Scientist: One aspartate, on a helix of the target, touches all three binding loops of our starting nanobody. The target is a diguanylate cyclase from Acidobacteriota, possibly just one domain.

Target sequence: MSGETGIRDLLTGLFTRDYFDEVIGRELERSRRHGISLSVLSVVIVNLEELEAGQEGRGVEVIVETAKALQRNLREADTVFRWDEDEFLALLFGTDAPSCRRKVEQLATLFRLWREGNGPVPAPVKVRLGAATHEKDIVFAAVLQAARAAARQQTRV

Starting nanobody: EVQLVESGGGLVQAGDSLRLSCTASGRLPDNFAMAWFRQAPGKEREFVSVIILLTLRTDYADSVRGRFSISADSAKNTVYLQMNSLKPEDTAVYYCAVSERVKWSRIGYTSYYDHWGQGTQVTVSS

The predicted pose of the binder on its target:
């Protein structure tokens, strides 16, 4: 293991997954203490490998543009993490299940344009979304897994 | 204050499986790391595997990846190490360790862990 695990992803400027592990306990405690809902949103670029294969550098471009789109369309209170090469995760503080569903629909509308080739690059970009809301007495790991699984199990593009 | 109890060690033959467990008792935060280290005679204590209790994120030393599997029962503050396809070079005292602060970049260092169990002997004969 040669690299330093930092707070920020160098490519996107988003928080890293490692930073997520450092702060998530405190975020959950804050949510519990204030009686405020917390939702998890997973965002996956499902055709990233195909995009990079079609044109060198396209994958990096799409990653950066997806990060920008998430930051522009989420609130300052929401925290976005670069989770994996093709995946982002957002913590939606103060967002209950109905509000989370509305946010997912807004983002789905945006990314539908990208799927049609009307996004930030001249190629169809397939972004999928999954979400779950943390509720009392539910193990957080299950909420995280549900959001991430939902993003990868969608069959419609 | 925090106490760790390992169990499940023993003598087995190469190719066999063994399951270790470690239960943490005492006051712990909701988010903490539990790890296994091992120490063979004449060698330094080396990292084997880790799990973050709140998110169930795991990692493994390269020497055991694909053969060992770590899991947790968060309700009981218990972690398990399933060791498959055991080899004589897996012979060691296996230690459970806990860090009350999660910092992923430090999971492989013994100094990162605040509490240690007494260890359980695993012996793999050829």
């Amino acid at each position: 293991m040669s690299g330093e695990t930092g707070i920020r992803d160098l490519l996107t400027g988003l928080f890293t997954r490692d930073y997520f592990d450092e702060v998530i306990g405190r975020e959950l405690e804050r949510s519990r203490r204030h009686g405020i809902s917390l939702s998890v949103l997973s965002v996956v670029i499902v055709n990233l490998e195909e995009l990079e294969a079609g044109q060198e550098g396209r994958g990096v471009e799409v990653i950066v543009e997806t990060a920008k789109a998430l930051q522009r369309n989420l609130r300052e209170a929401d925290t976005v993490f670069r989770w994996d090469e093709d995946e982002f995760l957002a913590l939606l503080f103060g967002t209950d299940a109905p509000s989370c569903r509305r946010k997912v629909e807004q983002l789905a509308t945006l990314f539908r344009l990208w799927r049609e080739g009307n996004g930030p690059v001249p190629a169809p970009v397939k972004v999928r979304l999954g979400a779950a809301t943390h509720e009392k007495d539910i193990v957080f790991a299950a909420v995280l897994q549900a959001a991430r699984a939902a993003a990868r199990q969608q069959t419609r593009v | 204050e925090v106490q760790l109890v390992e169990s499940g060690g023993g003598l087995v033959q190469a190719g066999d499986s063994l399951r270790l467990s470690c239960t943490a008792s005492g006051r712990l935060p909701d988010n903490f790391a539990m790890a296994w280290f091992r120490q063979a005679p004449g060698k330094e204590r080396e990292f084997v595997s880790v799990i973050i209790l709140l998110t169930l994120r795991t990692d493994y030393a390269d020497s055991v990846r694909g053969r060992f599997s770590i899991s947790a029962d968060s309700a009981k503050n218990t972690v398990y190490l399933q060791m498959n396809s055991l080899k004589p070079e897996d012979t060691a005292v296996y230690y459970c360790a806990v860090s009350e602060r999660v910092k992923w970049s430090r999971i492989g260092y013994t100094s990162y862990y605040d509490h240690w169990g007494q260890g359980t002997q695993v012996t793999v004969s050829s």

Colleague: That is the target's Asp21, numbering each chain sequentially rather than by an antibody scheme. Every structure and binding change here is computed from modelled interfaces, and none is measured. Mutations are always in the nanobody, and the residues they touch belong to the target. The parent sequence is the best design so far.

Scientist: Take D30Y, T55S and R57Y. In CDR1, Asp30 forms a salt bridge with Arg32. In CDR2, Thr55 hydrogen-bonds to Asp21 and touches Leu144, while Arg57 pairs with Asp18 and Asp21 beside the like-charged Arg17. Would this variant hold the target more firmly?

Colleague: No, far less firmly, by prediction. No reliable pose emerges. Losing both charged side chains may be responsible, but the mutations can't be separated.

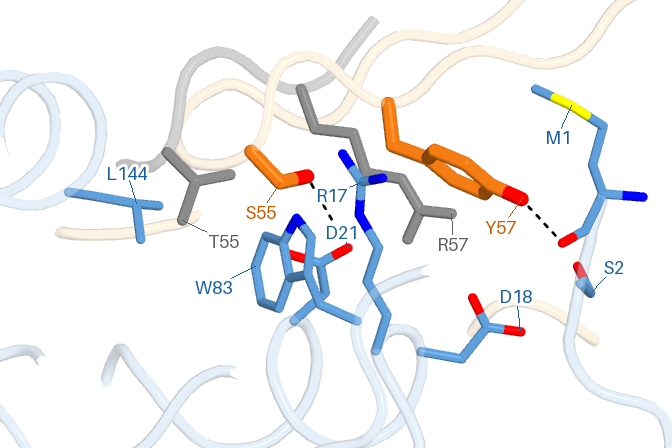
T55S and R57Y near target Arg17, Asp18 and Asp21, with old side chains gray, new ones orange and target residues blue. Throughout, dashed lines are the polar contacts of just the one model drawn; only those that persist from model to model count as bonds in the text.

Scientist: Good or bad for binding: D30G, T55D and R57S, replacing those same salt bridges and that hydrogen bond?

Colleague: Very bad in the model, which can't place the binder with confidence. Asp55 would bring negative charge toward Asp21 just as the arginine disappears, so repulsion is plausible.

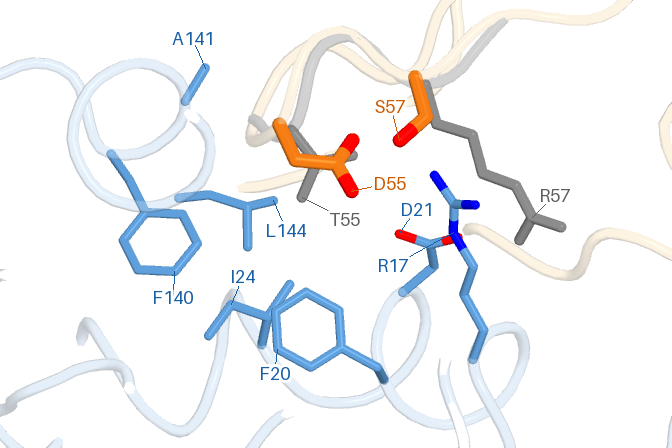
T55D and R57S overlaid on the parent pose, near target Arg17, Phe20 and Asp21.

Scientist: I'm curious whether L53M, T55S and R57Q leave the target more firmly bound. Leu53 has no steady contact, while Thr55 and Arg57 share Asp21.

Colleague: Yes, more firmly, as predicted, and this becomes the parent sequence. The pose shifts. Ser55 hydrogen-bonds to Asp21, touches Trp83 and bonds through its backbone to Arg17. Gln57 rests against Arg17 and hydrogen-bonds to both aspartates, perhaps satisfying them without repelling that arginine. Met53 still has no steady partner, and no mutation can take sole credit.

Elsewhere, the binder's Asp30, Asn31 and Ile52 gain packing against Leu28, Ile24 and Asp21, respectively. Leu54 loses Leu28 and a backbone bond to Ala141, and Leu56 leaves Ala141.

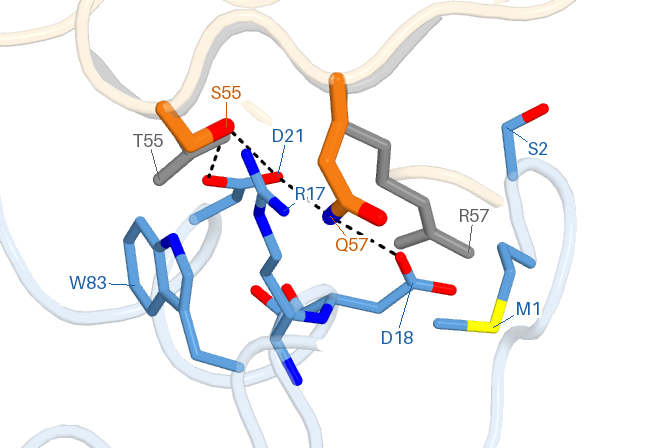
T55S and R57Q near target Arg17, Asp18, Asp21 and Trp83, with the old binder overlaid on the new pose.

Scientist: Is the L54T, V102I, K103F variant tighter or looser? Leu54 lies against Phe20, Ile24, Phe140, Ala141 and Leu144. In CDR3, Val102 touches Asp21 and Glu22, and Lys103 forms a salt bridge with Glu22.

Colleague: Much looser, the prediction says, with no dependable pose. Threonine brings a hydroxyl to a hydrophobic patch, and phenylalanine can't pair with glutamate. Either could be costly.

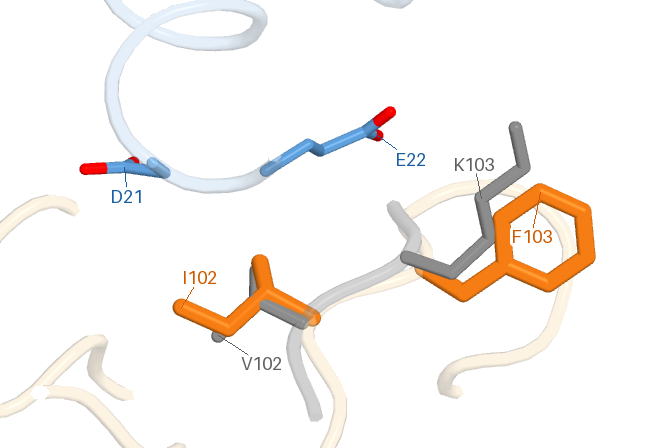
K103F and V102I overlaid on the parent pose, beside target Asp21 and Glu22.

Scientist: Ser55 sits among Arg17, Asp21 and Trp83, while Leu56 only grazes Arg17. Would S55Y with L56M give a firmer hold?

Colleague: No, a far weaker one is expected, and the pose is uncertain. I suspect tyrosine is too large for the serine's space, though the methionine may contribute.

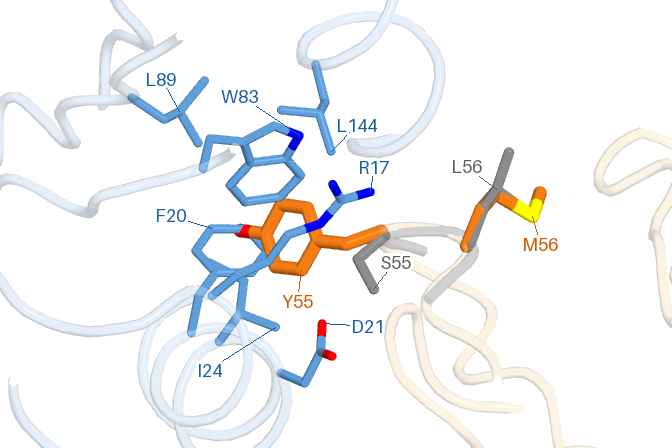
S55Y and L56M overlaid on the parent pose, near target Arg17, Asp21 and Trp83.

Scientist: Good or bad: Q57E with V102R? Gln57 bonds to Asp18 and Asp21, and Val102 lies against Asp21 and Glu22.

Colleague: Very bad, as modelled, with no convincing complex. Glutamate swaps a hydrogen-bond donor for a negative charge facing two aspartates. Arginine might suit its acidic neighbors in charge, yet be too long to fit.

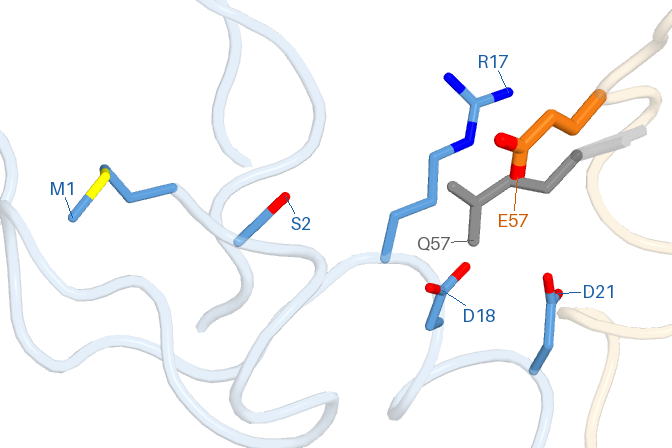
Q57E beside target Arg17, Asp18 and Asp21.

Scientist: I wonder whether S55T, Q57T and V102I strengthen binding. All three old residues touch Asp21, and Gln57 also reaches Arg17 and Asp18.

Colleague: No, predicted binding is weaker. Thr55 keeps the serine's hydrogen bonds but packs against Phe20 and Asp21 instead of Trp83. Thr57 retains only the Asp21 bond, probably because it is shorter, while Ile102 keeps valine's partners. The binder's Leu54 loses Phe20 and Leu144, and its Trp104 trades a bond to Asp21 for one to the Asp18 backbone.

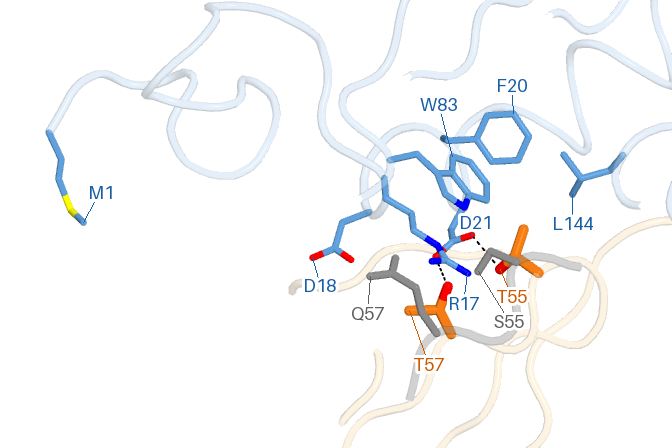
S55T and Q57T near target Arg17, Asp18, Phe20, Asp21 and Trp83.

Scientist: Leu54 covers the hydrophobic patch of Phe20, Ile24, Phe140, Ala141 and Leu144. Relative to the parent sequence, is L54I tighter or looser?

Colleague: Tighter by prediction, so it carries forward. Ile54 keeps Phe20, Ile24 and Phe140 but gives up the other two. The contacts alone don't explain the gain, though isoleucine's branching near the backbone may fit better.

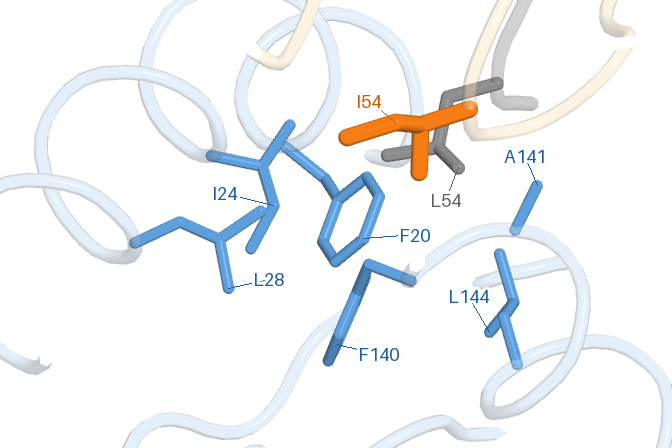
L54I among target Phe20, Ile24, Phe140, Ala141 and Leu144.

Scientist: Would S55E alone hold the target more firmly? It replaces the hydroxyl that bonds to Asp21.

Colleague: No, far less firmly in the model, and no trustworthy pose remains. Glutamate is longer and would probably both crowd and repel Asp21.

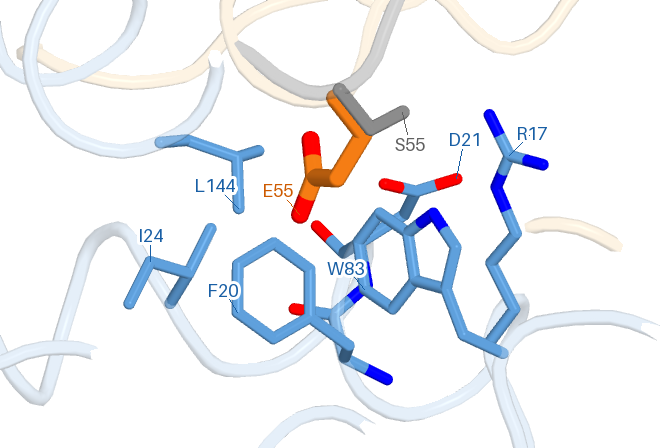
S55E overlaid on the parent pose, near target Arg17, Asp21 and Trp83.

Scientist: And S55N, a neutral amide in that spot between Asp21 and Trp83: good or bad?

Colleague: Very bad, computationally, again without a settled pose. Asparagine can donate hydrogen bonds, so polarity alone seems insufficient. Size and geometry probably matter too.

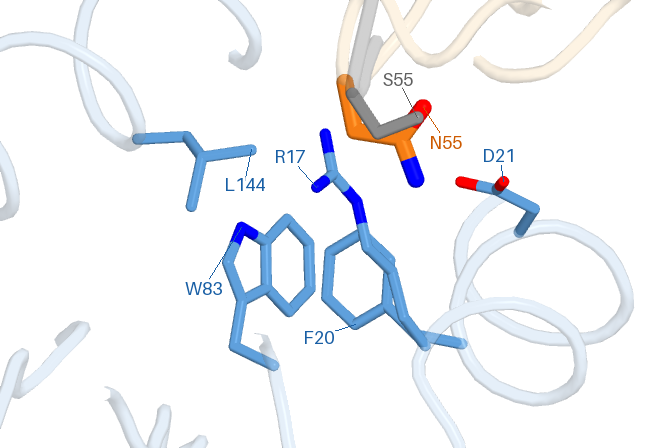
S55N overlaid on the parent pose, near target Phe20, Asp21 and Trp83.

Scientist: I'm curious whether D30Y, I54L and S55L improve the hold. Asp30 touches Leu28 and pairs with Arg32, Ile54 sits on the hydrophobic patch, and Ser55 bonds to Asp21.

Colleague: No, the predicted hold is much weaker, with no clear placement. Leu54 is compatible with a pose in earlier designs, so I suspect the lost salt bridge or a bulky, nonpolar Leu55.

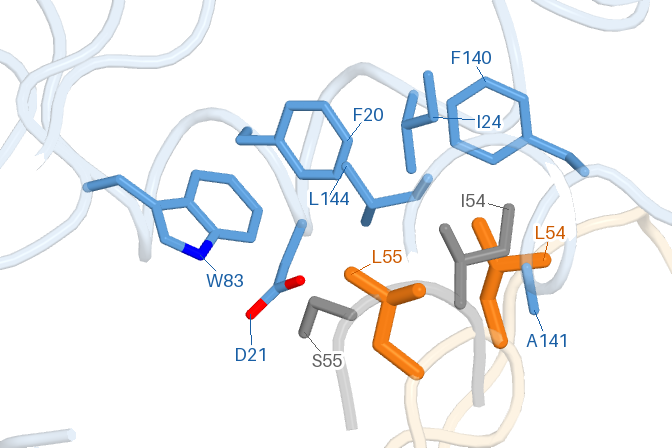
S55L and I54L near target Phe20, Asp21, Ile24 and Trp83.

Scientist: Ile52 rests against Asp21, and Ile54 against Phe20, Ile24 and Phe140. Is the I52Y, I54F variant tighter or looser?

Colleague: Far looser is the prediction, and the pose is unresolved. Phenylalanine suits a hydrophobic patch chemically, but two new rings may be more than this interface can accommodate.

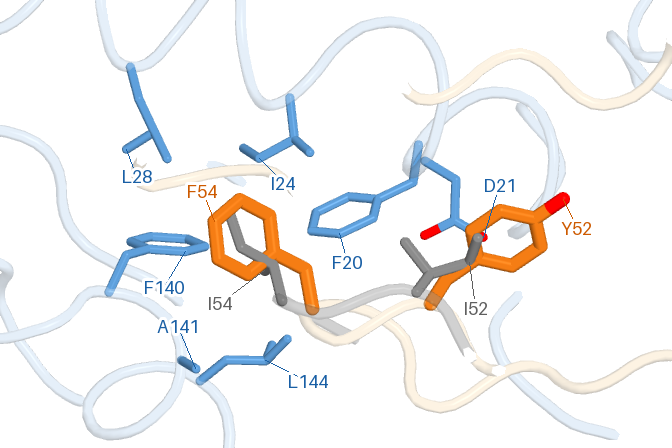
I54F and I52Y near target Phe20, Asp21, Ile24 and Phe140.

Scientist: Asn31 hydrogen-bonds to the Asp21 backbone and touches Ile24. Would N31Y, with I52L beside Asp21, grip more firmly?

Colleague: No, the computed grip is far weaker, without a credible pose. Tyrosine is unlikely to reproduce a short amide's bond to the helix backbone, although leucine's different shape could also matter.

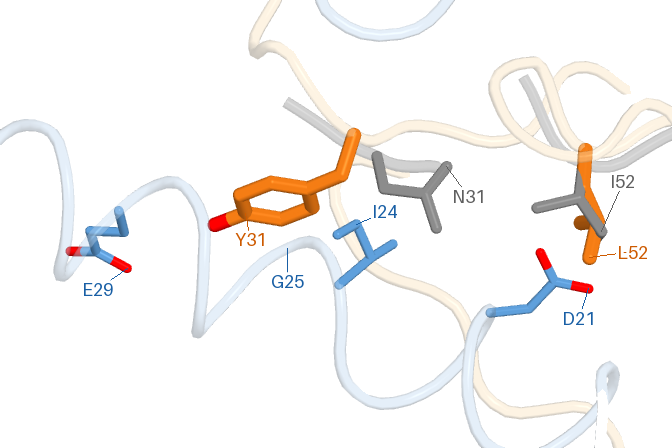
N31Y and I52L near target Asp21, Ile24 and Gly25.

Scientist: Good or bad: S99A with Y109R? Both positions are in CDR3, and neither has a steady target contact.

Colleague: Good, according to the model, and both join the parent sequence. Neither new residue makes a steady contact, so the interface doesn't explain it. Loop shape, or added positive charge for an acidic site, are only guesses.

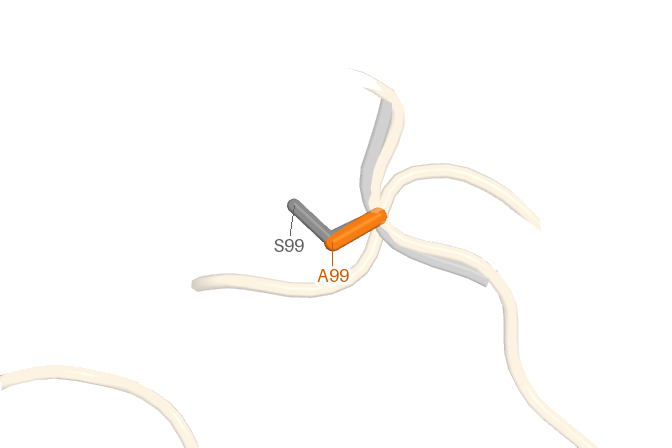
S99A, with no target residue close enough to be drawn.

Scientist: I wonder whether N31F, I52L and S55A leave the target more firmly bound. All three old residues meet Asp21, with Asn31 and Ser55 hydrogen-bonding to it.

Colleague: No, much less firmly, by prediction, and the binder has no assured position. Neither phenylalanine nor alanine offers a side-chain hydrogen bond, which may be why.

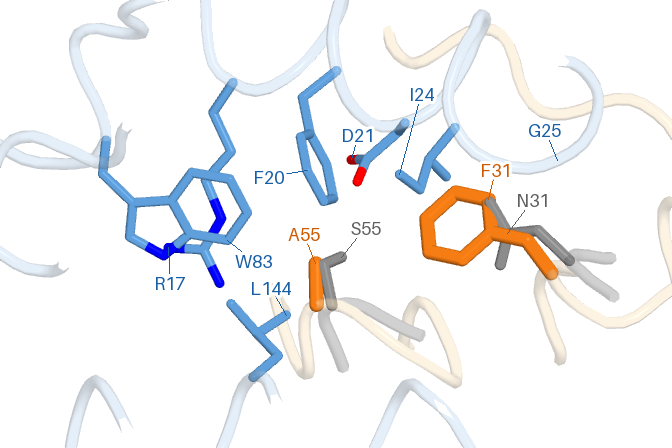
S55A and N31F near target Asp21, Ile24 and Trp83.

Scientist: Tighter or looser with I54V and S55T? Ile54 fills the hydrophobic patch, and Ser55 meets Arg17, Asp21 and Trp83.

Colleague: Much looser, as computed, with no reliable complex. Thr55 allows a pose in designs with Leu54, so valine may underfill the patch, or the pair may fit poorly together.

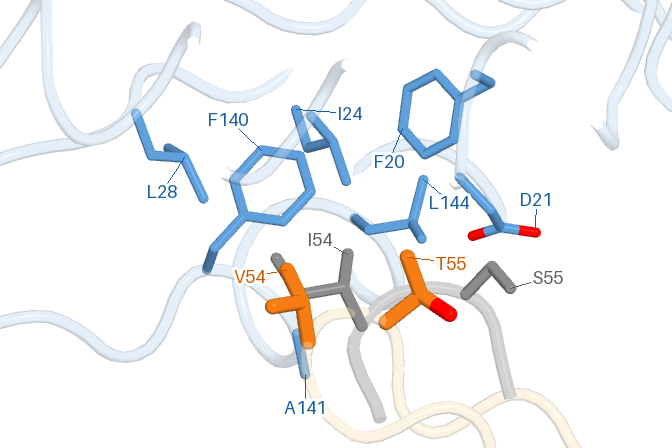
I54V and S55T near target Phe20, Asp21, Ile24 and Phe140.

Scientist: Would S55G with K103F hold more firmly? They replace the hydrogen bond to Asp21 and the salt bridge to Glu22.

Colleague: No, far less firmly in the prediction, and no pose is convincing. Both polar links to the acidic helix would go, and glycine may loosen the loop. Their separate costs are unknown.

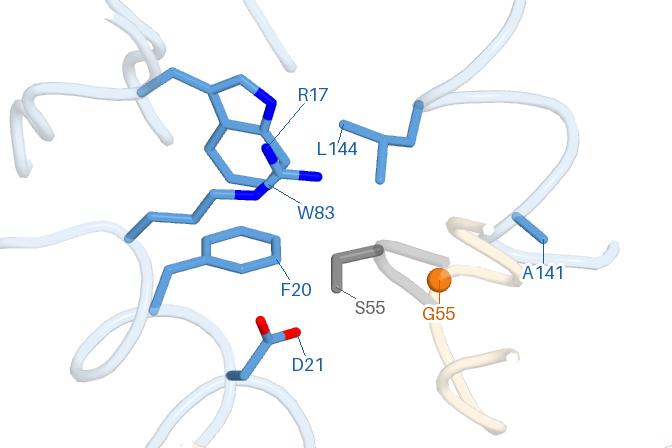
S55G near target Arg17, Asp21 and Trp83.

Scientist: Good or bad: D30M, where the aspartate touches Leu28 and pairs with Arg32?

Colleague: Bad for predicted binding, so the parent sequence stays. Met30 lies against Leu28, Glu29 and Arg32, but the salt bridge is gone. The extra packing apparently doesn't replace the charge pair.

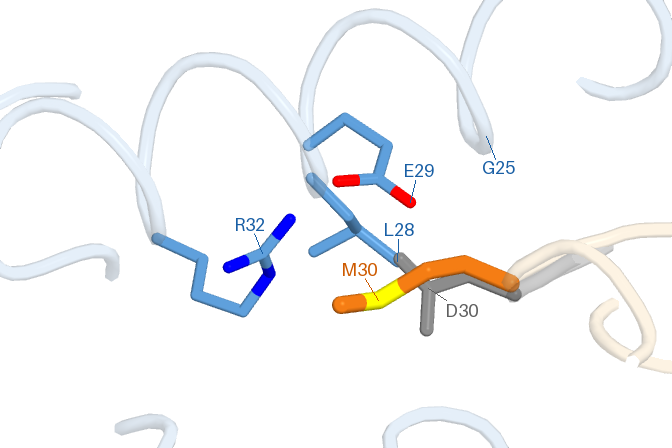
D30M beside target Leu28, Glu29 and Arg32.

Scientist: Which design comes out best overall?

Colleague: The one carrying L53M, L54I, T55S, R57Q, S99A and Y109R. It is predicted to bind far better than the start, with a confidently modelled interface.

Final nanobody: EVQLVESGGGLVQAGDSLRLSCTASGRLPDNFAMAWFRQAPGKEREFVSVIIMISLQTDYADSVRGRFSISADSAKNTVYLQMNSLKPEDTAVYYCAVAERVKWSRIGRTSYYDHWGQGTQVTVSS

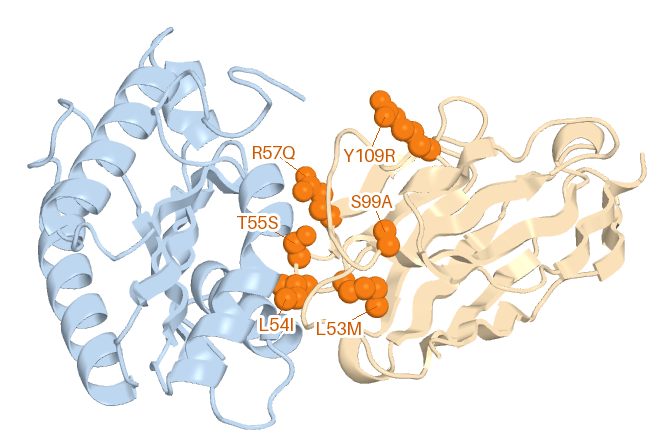
The whole final complex, with the target pale blue, the binder pale orange and side chains that differ from the start as orange spheres.

Scientist: So what does this target want from a binder?

Colleague: The predictions favor compact, neutral hydrogen-bonding groups around the target's Asp21. The binder's Ser55 supplies a small hydroxyl, Gln57 an amide that also reaches Asp18, and Asn31 a bond to the backbone. Ile52, Val102 and Trp104 pack along the same helix, with Trp104 bonding to Asp21 and Glu22 too.

The patch of Phe20, Ile24 and Phe140 favors a medium aliphatic residue at binder position 54, with isoleucine ahead of leucine. The flanking charges favor opposite partners: binder Asp30 for Arg32, and Lys103 for Glu22.

The models argue against side chains larger than threonine at position 55, acids facing Asp21, new aromatic rings at positions 31, 52 and 54, and trading those flanking salt bridges for hydrophobic contact. That evidence is clearest at positions 30, 54 and 55, where single mutations are compared. Elsewhere it rests on mutations made together.